YbhB/YbcL family protein minibinder

The target is a bacterial YbhB/YbcL family Raf kinase inhibitor-like protein.

Target sequence: MELKSSAFANVKPIPTKHANTGVSGGQNVSIPLEWSDTPAETKSFALAIVDRHPIANNWVHWFVINIPPTTTMLAEGASRTNKMPPSAKELSNTFGSLGYGGPQPPRRSGPHDYEVTLYALNVDNLSLGANTSLSAFEKAIAGKVLASAKMVGTFER

Starting binder: SKSVRELNRLAERAIAAGRPGEAEDYFDQVVDKMKDPKKRQKVLEAMHKHPRDLNAVVEVVRELLAQD

Here is the predicted structure of the unmutated complex.
């Protein structure tokens, strides 16, 4: 299973338009994603974007569950719009909003790694509330993951 | 040059005056002056955790200054 973005290559900078509005030039536009070579048995996908920098304490930038198994991409700016796949559910990010919250790292903290992980699941539905924590999400999918793929975008201001 | 204590007081005053951008600039200078890596990390953690509550960052710096 392969995951990539048309906006940035793995371990390369995320374009500024995808940063949060508190960043100069940030427009909080969700990143475009595409994936391929998924398990035939896949019944849904889940997606998490997590800041892995030591100061970030695994800050969640995007949580999406119940993505249909026929879905192969998320369009640029899809978050909170009708461009999200049918049945897909966006959960709260750690900023406290539903959907995508772009990078807003403190100046002087160096580059942050935003780990994008896609999970192919053997269930068609997860019953998770909007305020599900990262650890609760990880527990909910334990034993249900057929495959996962990761990529990293970087950002620094 | 201003001390970390002076910079933190200026940040607090900037917040009270409704000028959070100035407070962030003072916190950048706090980070630049703090030589202890653990204390620098705690200030940066506070800034990351509280993007809309800069008084929380003021309190973290105050607590770090009290530890000696």

Nothing here is measured in a lab: all structures and outcomes are computed predictions.

Carrying p.Glu24Trp, p.Val31Thr and p.Lys49Ile, the binder is predicted to attach far less firmly than the starting design, the first reference. In its second helix, Val31 rests against target Arg108 and Glu24 grazes Arg107, while Lys49 in the third helix skims target Trp59. The variant cannot be placed reliably, so the cause is unclear.

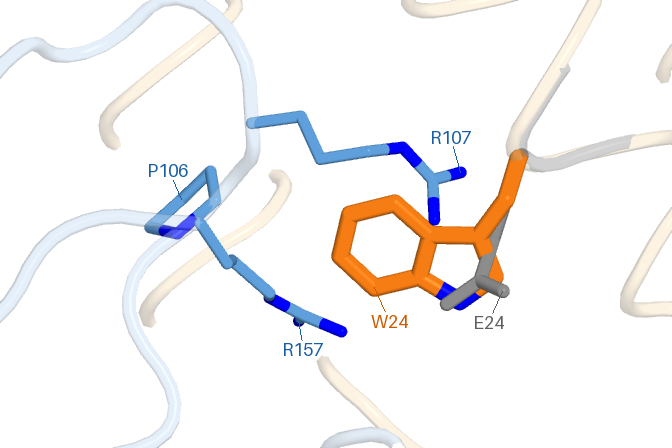
p.Glu24Trp overlaid on the earlier pose near target Pro106, Arg107 and Arg157, with the old side chain gray, the new one orange and target residues blue. Here and below, any dashes link polar atoms that lie close in one sampled model; only those that persist from model to model count as bonds in the text.

Introduced into the reference, p.Leu44Lys and p.Met47Ile produce a large predicted loss in binding. Both sit in the third helix, where Leu44 nestles against target Ile55, Arg108 and Ser109, and Met47 covers Pro106. No dependable pose emerges, perhaps because lysine brings charge to a spot suited to a nonpolar side chain.

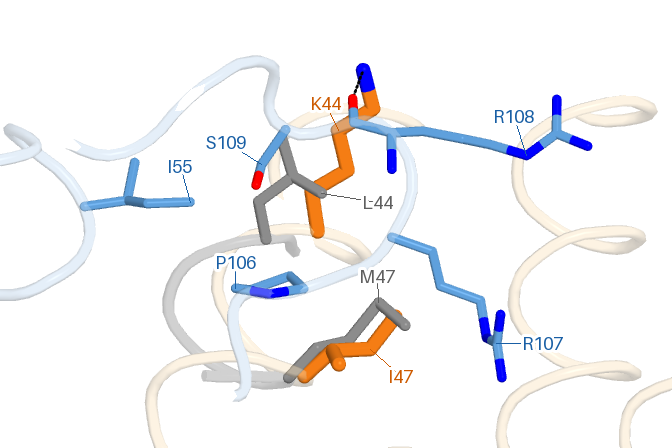
p.Leu44Lys and p.Met47Ile with target Ile55 and Pro106 to Ser109.

Introduced into the binder, p.Asp28Leu, p.Leu44Asp and p.Met47Gln give a predicted affinity that is severely compromised. Leucine cannot keep Asp28's salt bridges to target Arg107 and Arg108, and the other edits turn two nonpolar contacts polar. Any of these could explain why the binding mode becomes uncertain.

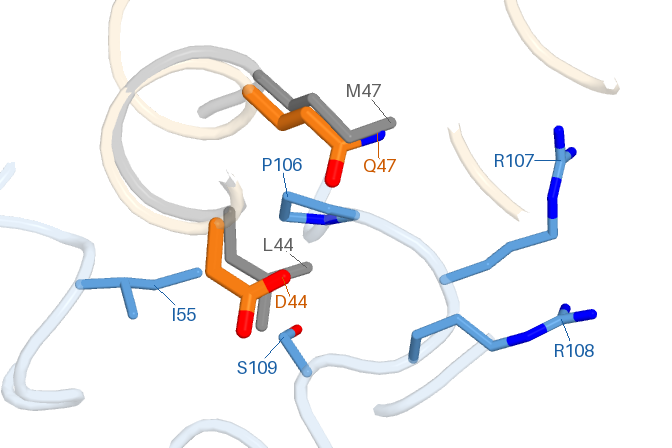
p.Leu44Asp and p.Met47Gln overlaid on the earlier pose, with target Ile55 and Pro106 to Ser109.

Predicted binding, given p.Asn55Gly and p.Glu63Ile, rises, and this variant becomes the reference. Both positions lie in the binder's fourth helix and make no lasting contact with the target before or after. Binder Pro51 now meets target Phe95, which suggests an indirect effect on the loop that holds it.

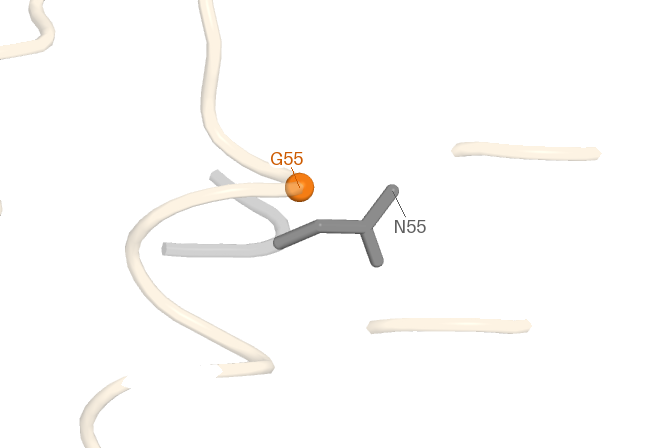
p.Asn55Gly, with no target residue close enough to draw.

The complex formed with p.Ser1Arg, p.Asp28Val and p.Gln41Arg is predicted to be tighter, and all three edits are carried forward. Val28, in the second helix, gives up the salt bridges but still lies against target Arg107 and Arg108, whose carbon stems can accept a nonpolar neighbour. In the third helix, Gln41 leaned on target Ile55, whereas Arg41 only brushes Pro54 and Ile55. Position 1 stays off the interface. These contacts do not clearly explain the gain.

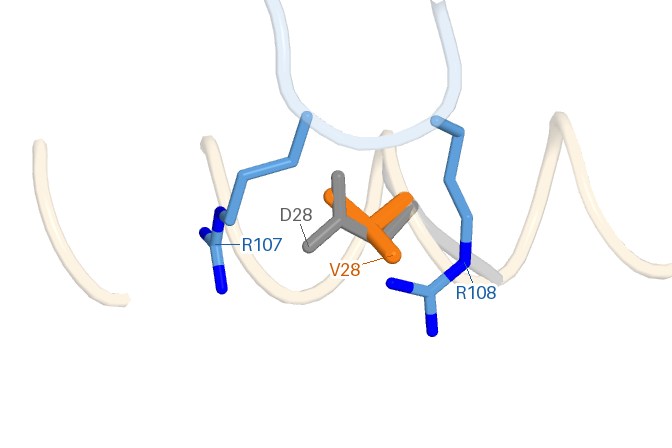
p.Asp28Val with target Arg107 and Arg108.

Carrying p.Val28Pro and p.His48Trp, the binder is expected to attach far less firmly, with no trustworthy pose. In the reference, His48 of the third helix hydrogen-bonds to target Asp51 and fits among Ala56, Trp59 and Pro106. Tryptophan may be too large there, and proline may distort the helix facing the target's arginines.

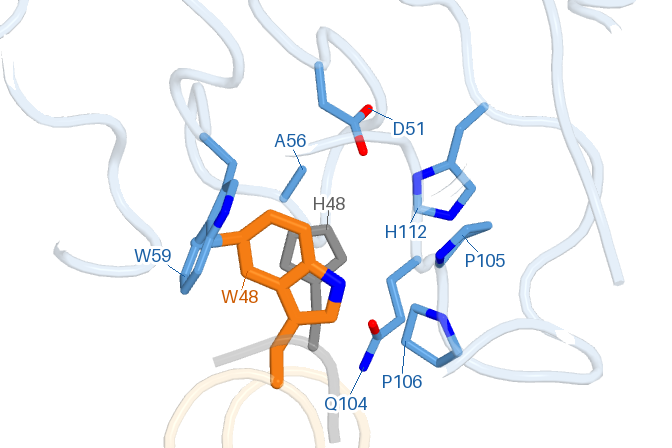
p.His48Trp with target Asp51, Ala56, Trp59, Gln104 to Pro106 and His112.

Introduced into the reference, p.Asp25Tyr and p.Glu45Asn produce a large loss in modelled binding. Asp25, in the second helix, forms a salt bridge with target Arg107, and Glu45, in the third, lies against target Ile55. The variant lacks both acids, and its position on the target is unresolved.

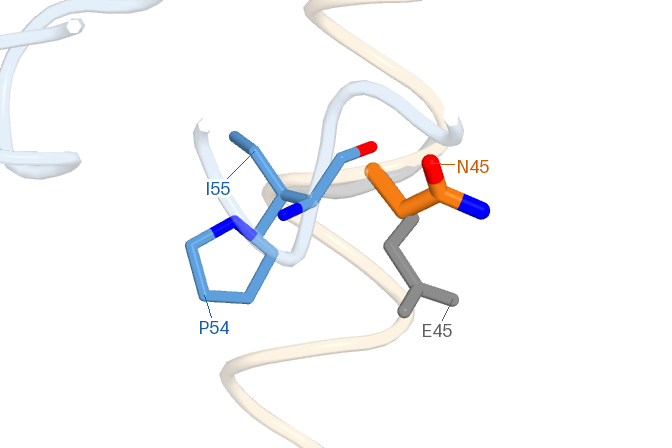
p.Glu45Asn overlaid on the earlier pose, with target Pro54 and Ile55.

Introduced into the binder, p.Asp25Tyr and p.Glu45Val give a predicted affinity that is compromised. Tyr25 makes no stable contact in place of the salt bridge, a likely cost, while Val45 stays against target Ile55. Only position 45 differs from the previous variant, so the milder loss suggests that valine suits this nonpolar neighbour better than short, polar asparagine does.

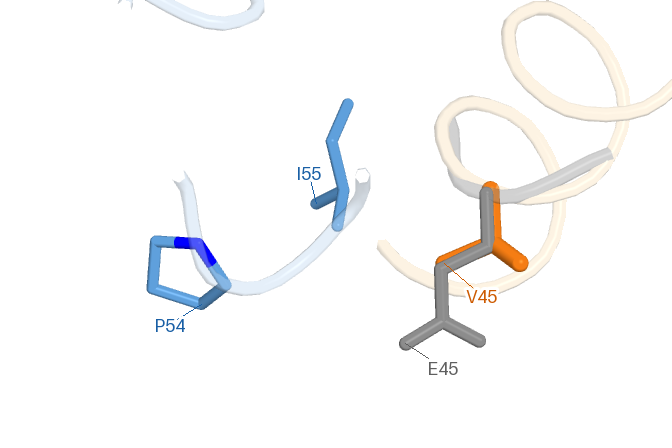
p.Glu45Val with target Pro54 and Ile55.

Predicted binding, given p.Met47Arg and p.His48Phe, drops sharply, leaving no credible pose. Both original residues touch target Pro106. Arginine puts a charge beside that nonpolar ring, and phenylalanine is larger than histidine and cannot hydrogen-bond to target Asp51. Either change could be responsible.

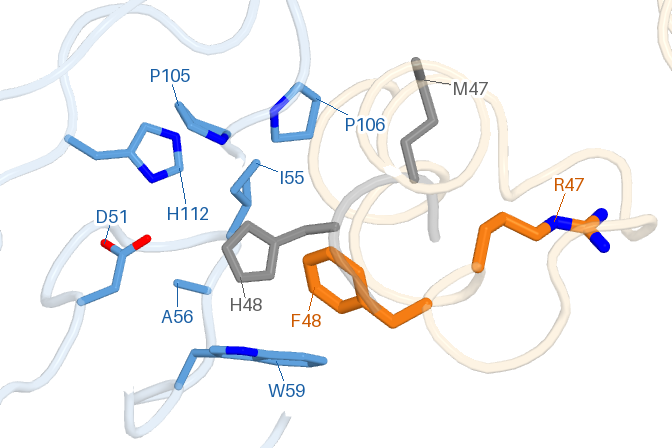
p.His48Phe and p.Met47Arg overlaid on the earlier pose, with target Asp51, Ile55, Ala56, Trp59, Pro106 and His112.

The complex formed with p.Glu24Arg, p.Arg41Ala and p.Arg52Ser is predicted to be far looser. In the current reference, Glu24 forms salt bridges with target Arg107 and Arg157, and loop residue Arg52 hydrogen-bonds to the backbone of target Phe95. The variant has no settled placement. Charge repulsion at 24 is a plausible cause, though shortening residues 41 and 52 may contribute.

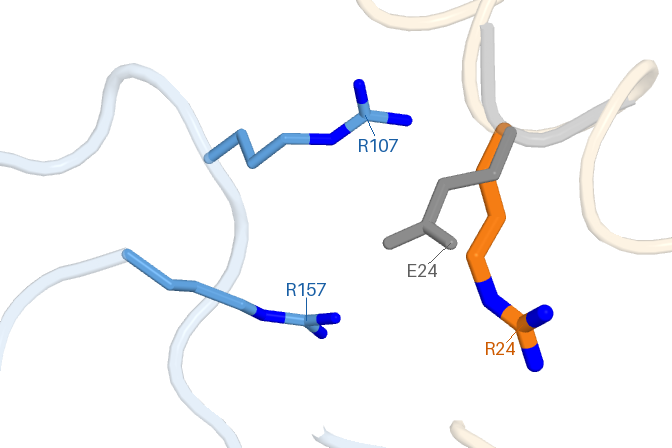
p.Glu24Arg overlaid on the earlier pose, with target Arg107 and Arg157.

Carrying p.Val31Trp and p.Asp32Gln, the binder is predicted to attach much less firmly. Both second-helix residues touch target Arg108, Asp32 through a salt bridge. Added bulk and lost charge around that one arginine may be why no convincing pose remains.

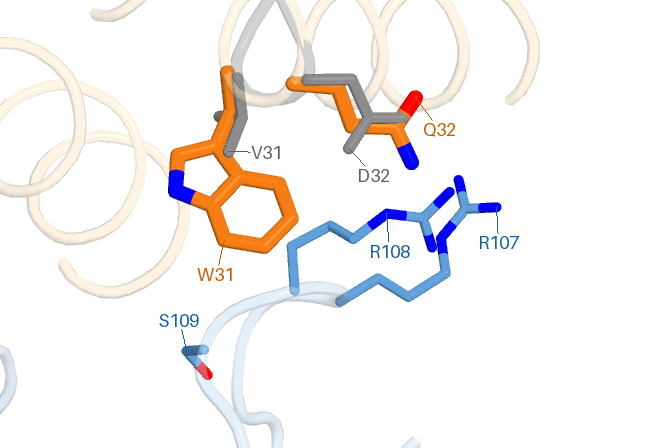
p.Val31Trp and p.Asp32Gln overlaid on the earlier pose, with target Arg107 to Ser109.

Introduced into the reference, p.Val28Gln and p.Val31Trp produce a steep predicted loss in binding, again without a reliable pose. Two compact valines beside target Arg108 give way to longer side chains. Asp32 is intact this time, which strengthens the suspicion that Trp31 crowds the site, without proving it.

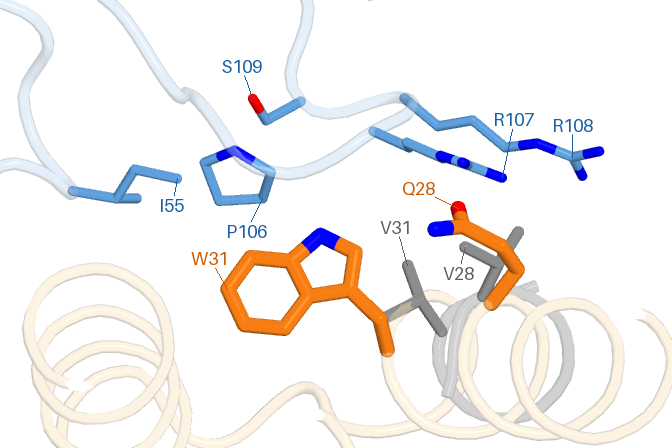
p.Val28Gln and p.Val31Trp with target Ile55 and Pro106 to Ser109.

Introduced into the binder, p.Glu24Arg and p.Arg52Met give a computed affinity that is heavily compromised. Arg24 would face target Arg107 and Arg157, and methionine cannot keep the side-chain hydrogen bond to target Phe95. The pose is uncertain even with Arg41 retained, so these two edits are enough for the loss.

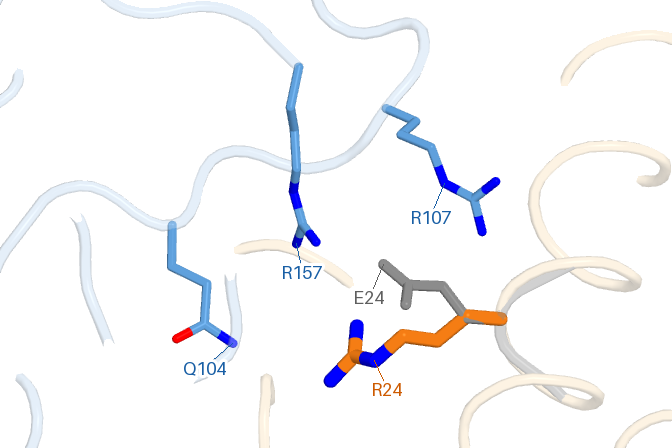
p.Glu24Arg overlaid on the earlier pose, with target Gln104, Arg107 and Arg157.

Predicted binding, given p.Glu24Trp, p.Asp32Gln and p.Glu45Phe, drops a long way, and the binder cannot be placed with confidence. The edits remove acids paired with target Arg107, Arg108 and Arg157 and put a large ring next to target Ile55. Weaker charge complementarity probably plays a part.

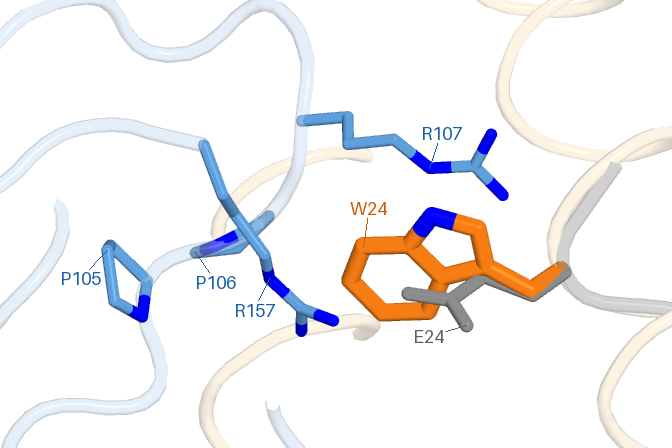
p.Glu24Trp overlaid on the earlier pose, with target Pro105 to Arg107 and Arg157.

The complex formed with p.Glu24Lys and p.Glu45Asp is expected to be far looser, with no well-defined arrangement. Lysine is another positive charge aimed at target Arg107 and Arg157. Aspartate keeps the charge at 45 but, like asparagine, may be too short and polar to cover target Ile55.

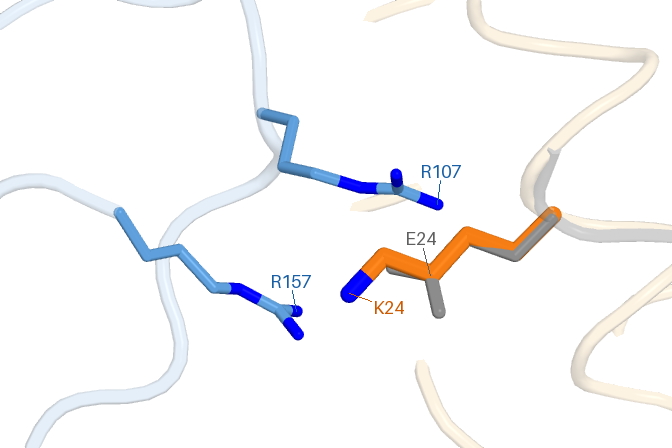
p.Glu24Lys overlaid on the earlier pose, with target Arg107 and Arg157.

Carrying p.Glu24Ser, p.Val28Asp and p.Arg41Phe, the binder is predicted to attach about as firmly, and the reference is unchanged. Ser24 trades its salt bridges for a hydrogen bond to target Arg107, Asp28 restores those to Arg107 and Arg108, and Phe41 sits more fully against target Pro54 and Ile55. Binder Glu45 gains a hydrogen bond to target Asn57, while Asp32 loses its packing against Arg108. Gains and losses seem to cancel, and Glu24 is dispensable in this combination.

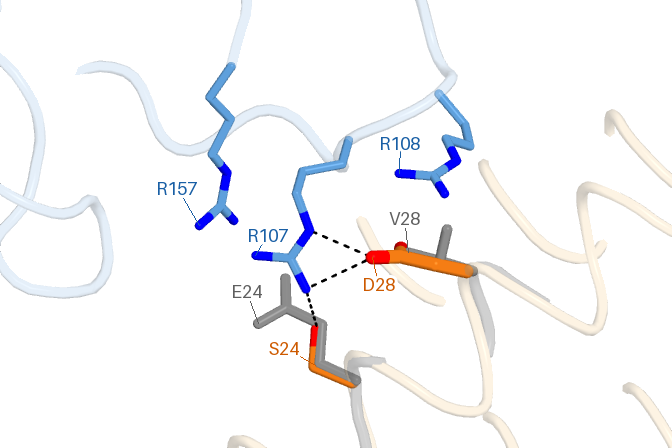
p.Val28Asp and p.Glu24Ser with target Arg107, Arg108 and Arg157.

Introduced into the reference, p.Glu24Arg, p.Arg41Leu and p.Glu45Ile produce a large predicted loss in binding and no usable pose. Leucine and isoleucine look chemically suited to target Pro54 and Ile55, so suspicion falls on the charge reversal opposite target Arg107 and Arg157, although it is never tested alone.

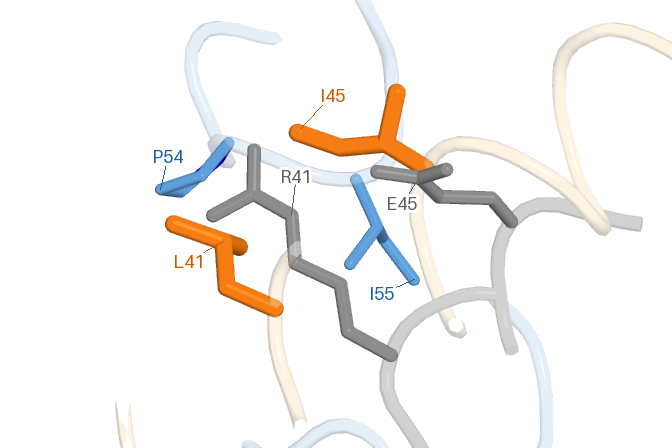
p.Arg41Leu and p.Glu45Ile with target Pro54 and Ile55.

Introduced into the binder, p.Asp25Asn, p.Arg41Leu and p.Leu44Tyr give a modelled affinity that is greatly compromised. Asparagine cannot form the salt bridge to target Arg107, and tyrosine may overfill the space between target Ile55, Arg108 and Ser109. With the pose in doubt, a cost from Leu41 cannot be excluded either.

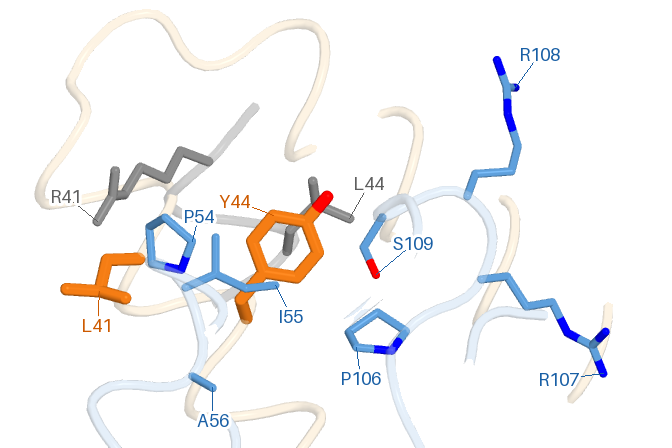
p.Leu44Tyr and p.Arg41Leu with target Pro54 to Ala56 and Pro106 to Ser109.

Predicted binding, given p.Arg41His and p.Pro51Met, rises, and both edits are kept. His41 settles against target Pro54 and Ile55, which arginine only brushed. In the loop, Pro51 touched only target Phe95, while the longer, flexible Met51 also reaches Trp59 and Gln104. Binder Arg52 now rests against Phe95 and Glu45 hydrogen-bonds to target Asn57, although His48 loses its hydrogen bond to target Asp51. Broader packing probably outweighs that loss.

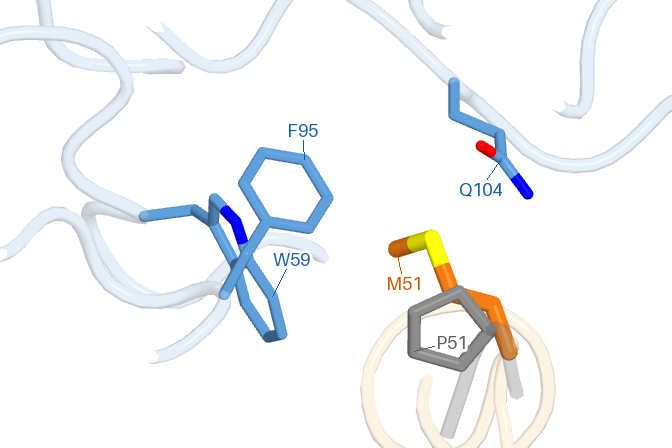
p.Pro51Met with target Trp59, Phe95 and Gln104.

This last variant is the best overall, with a confidently modelled interface and far better predicted binding than the start. It carries p.Ser1Arg, p.Asp28Val, p.Gln41His, p.Pro51Met, p.Asn55Gly and p.Glu63Ile.

Final binder: RKSVRELNRLAERAIAAGRPGEAEDYFVQVVDKMKDPKKRHKVLEAMHKHMRDLGAVVEVVRILLAQD

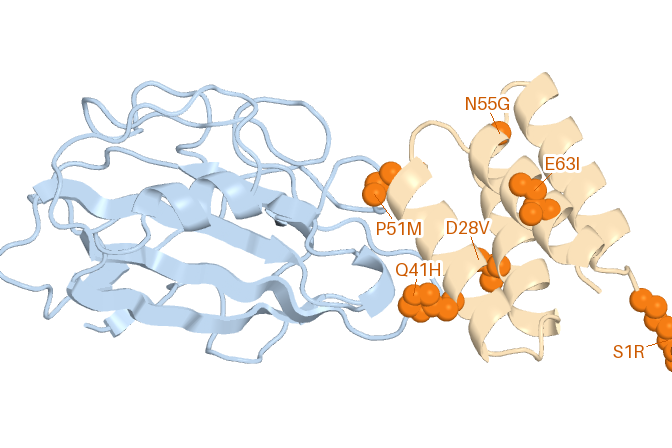
The final complex, with the target pale blue, the binder pale orange and side chains that differ from the start as orange spheres.

The predictions favor an acidic second helix facing the target's arginines: binder Glu24 with Arg157, Asp25 with Arg107 and Asp32 with Arg108, plus compact side chains at 28 (valine or aspartate) and 31 (valine). In the third helix they favor a ring at 41 against target Pro54 and Ile55, Leu44 and Glu45 beside Ile55, Met47 on Pro106, and His48 among Ala56, Trp59 and Pro106. In the following loop, Met51 reaches target Trp59 and Phe95, and Arg52 adds to the Phe95 contact.

Since every variant combines edits, the warnings are inferences. The predictions argue against positive charge or tryptophan at binder position 24, loss of the acid at 25 or 32, proline at 28, large aromatics at 31, 44 or 48, charged or polar replacements at 44 and 47, and short polar residues at 45.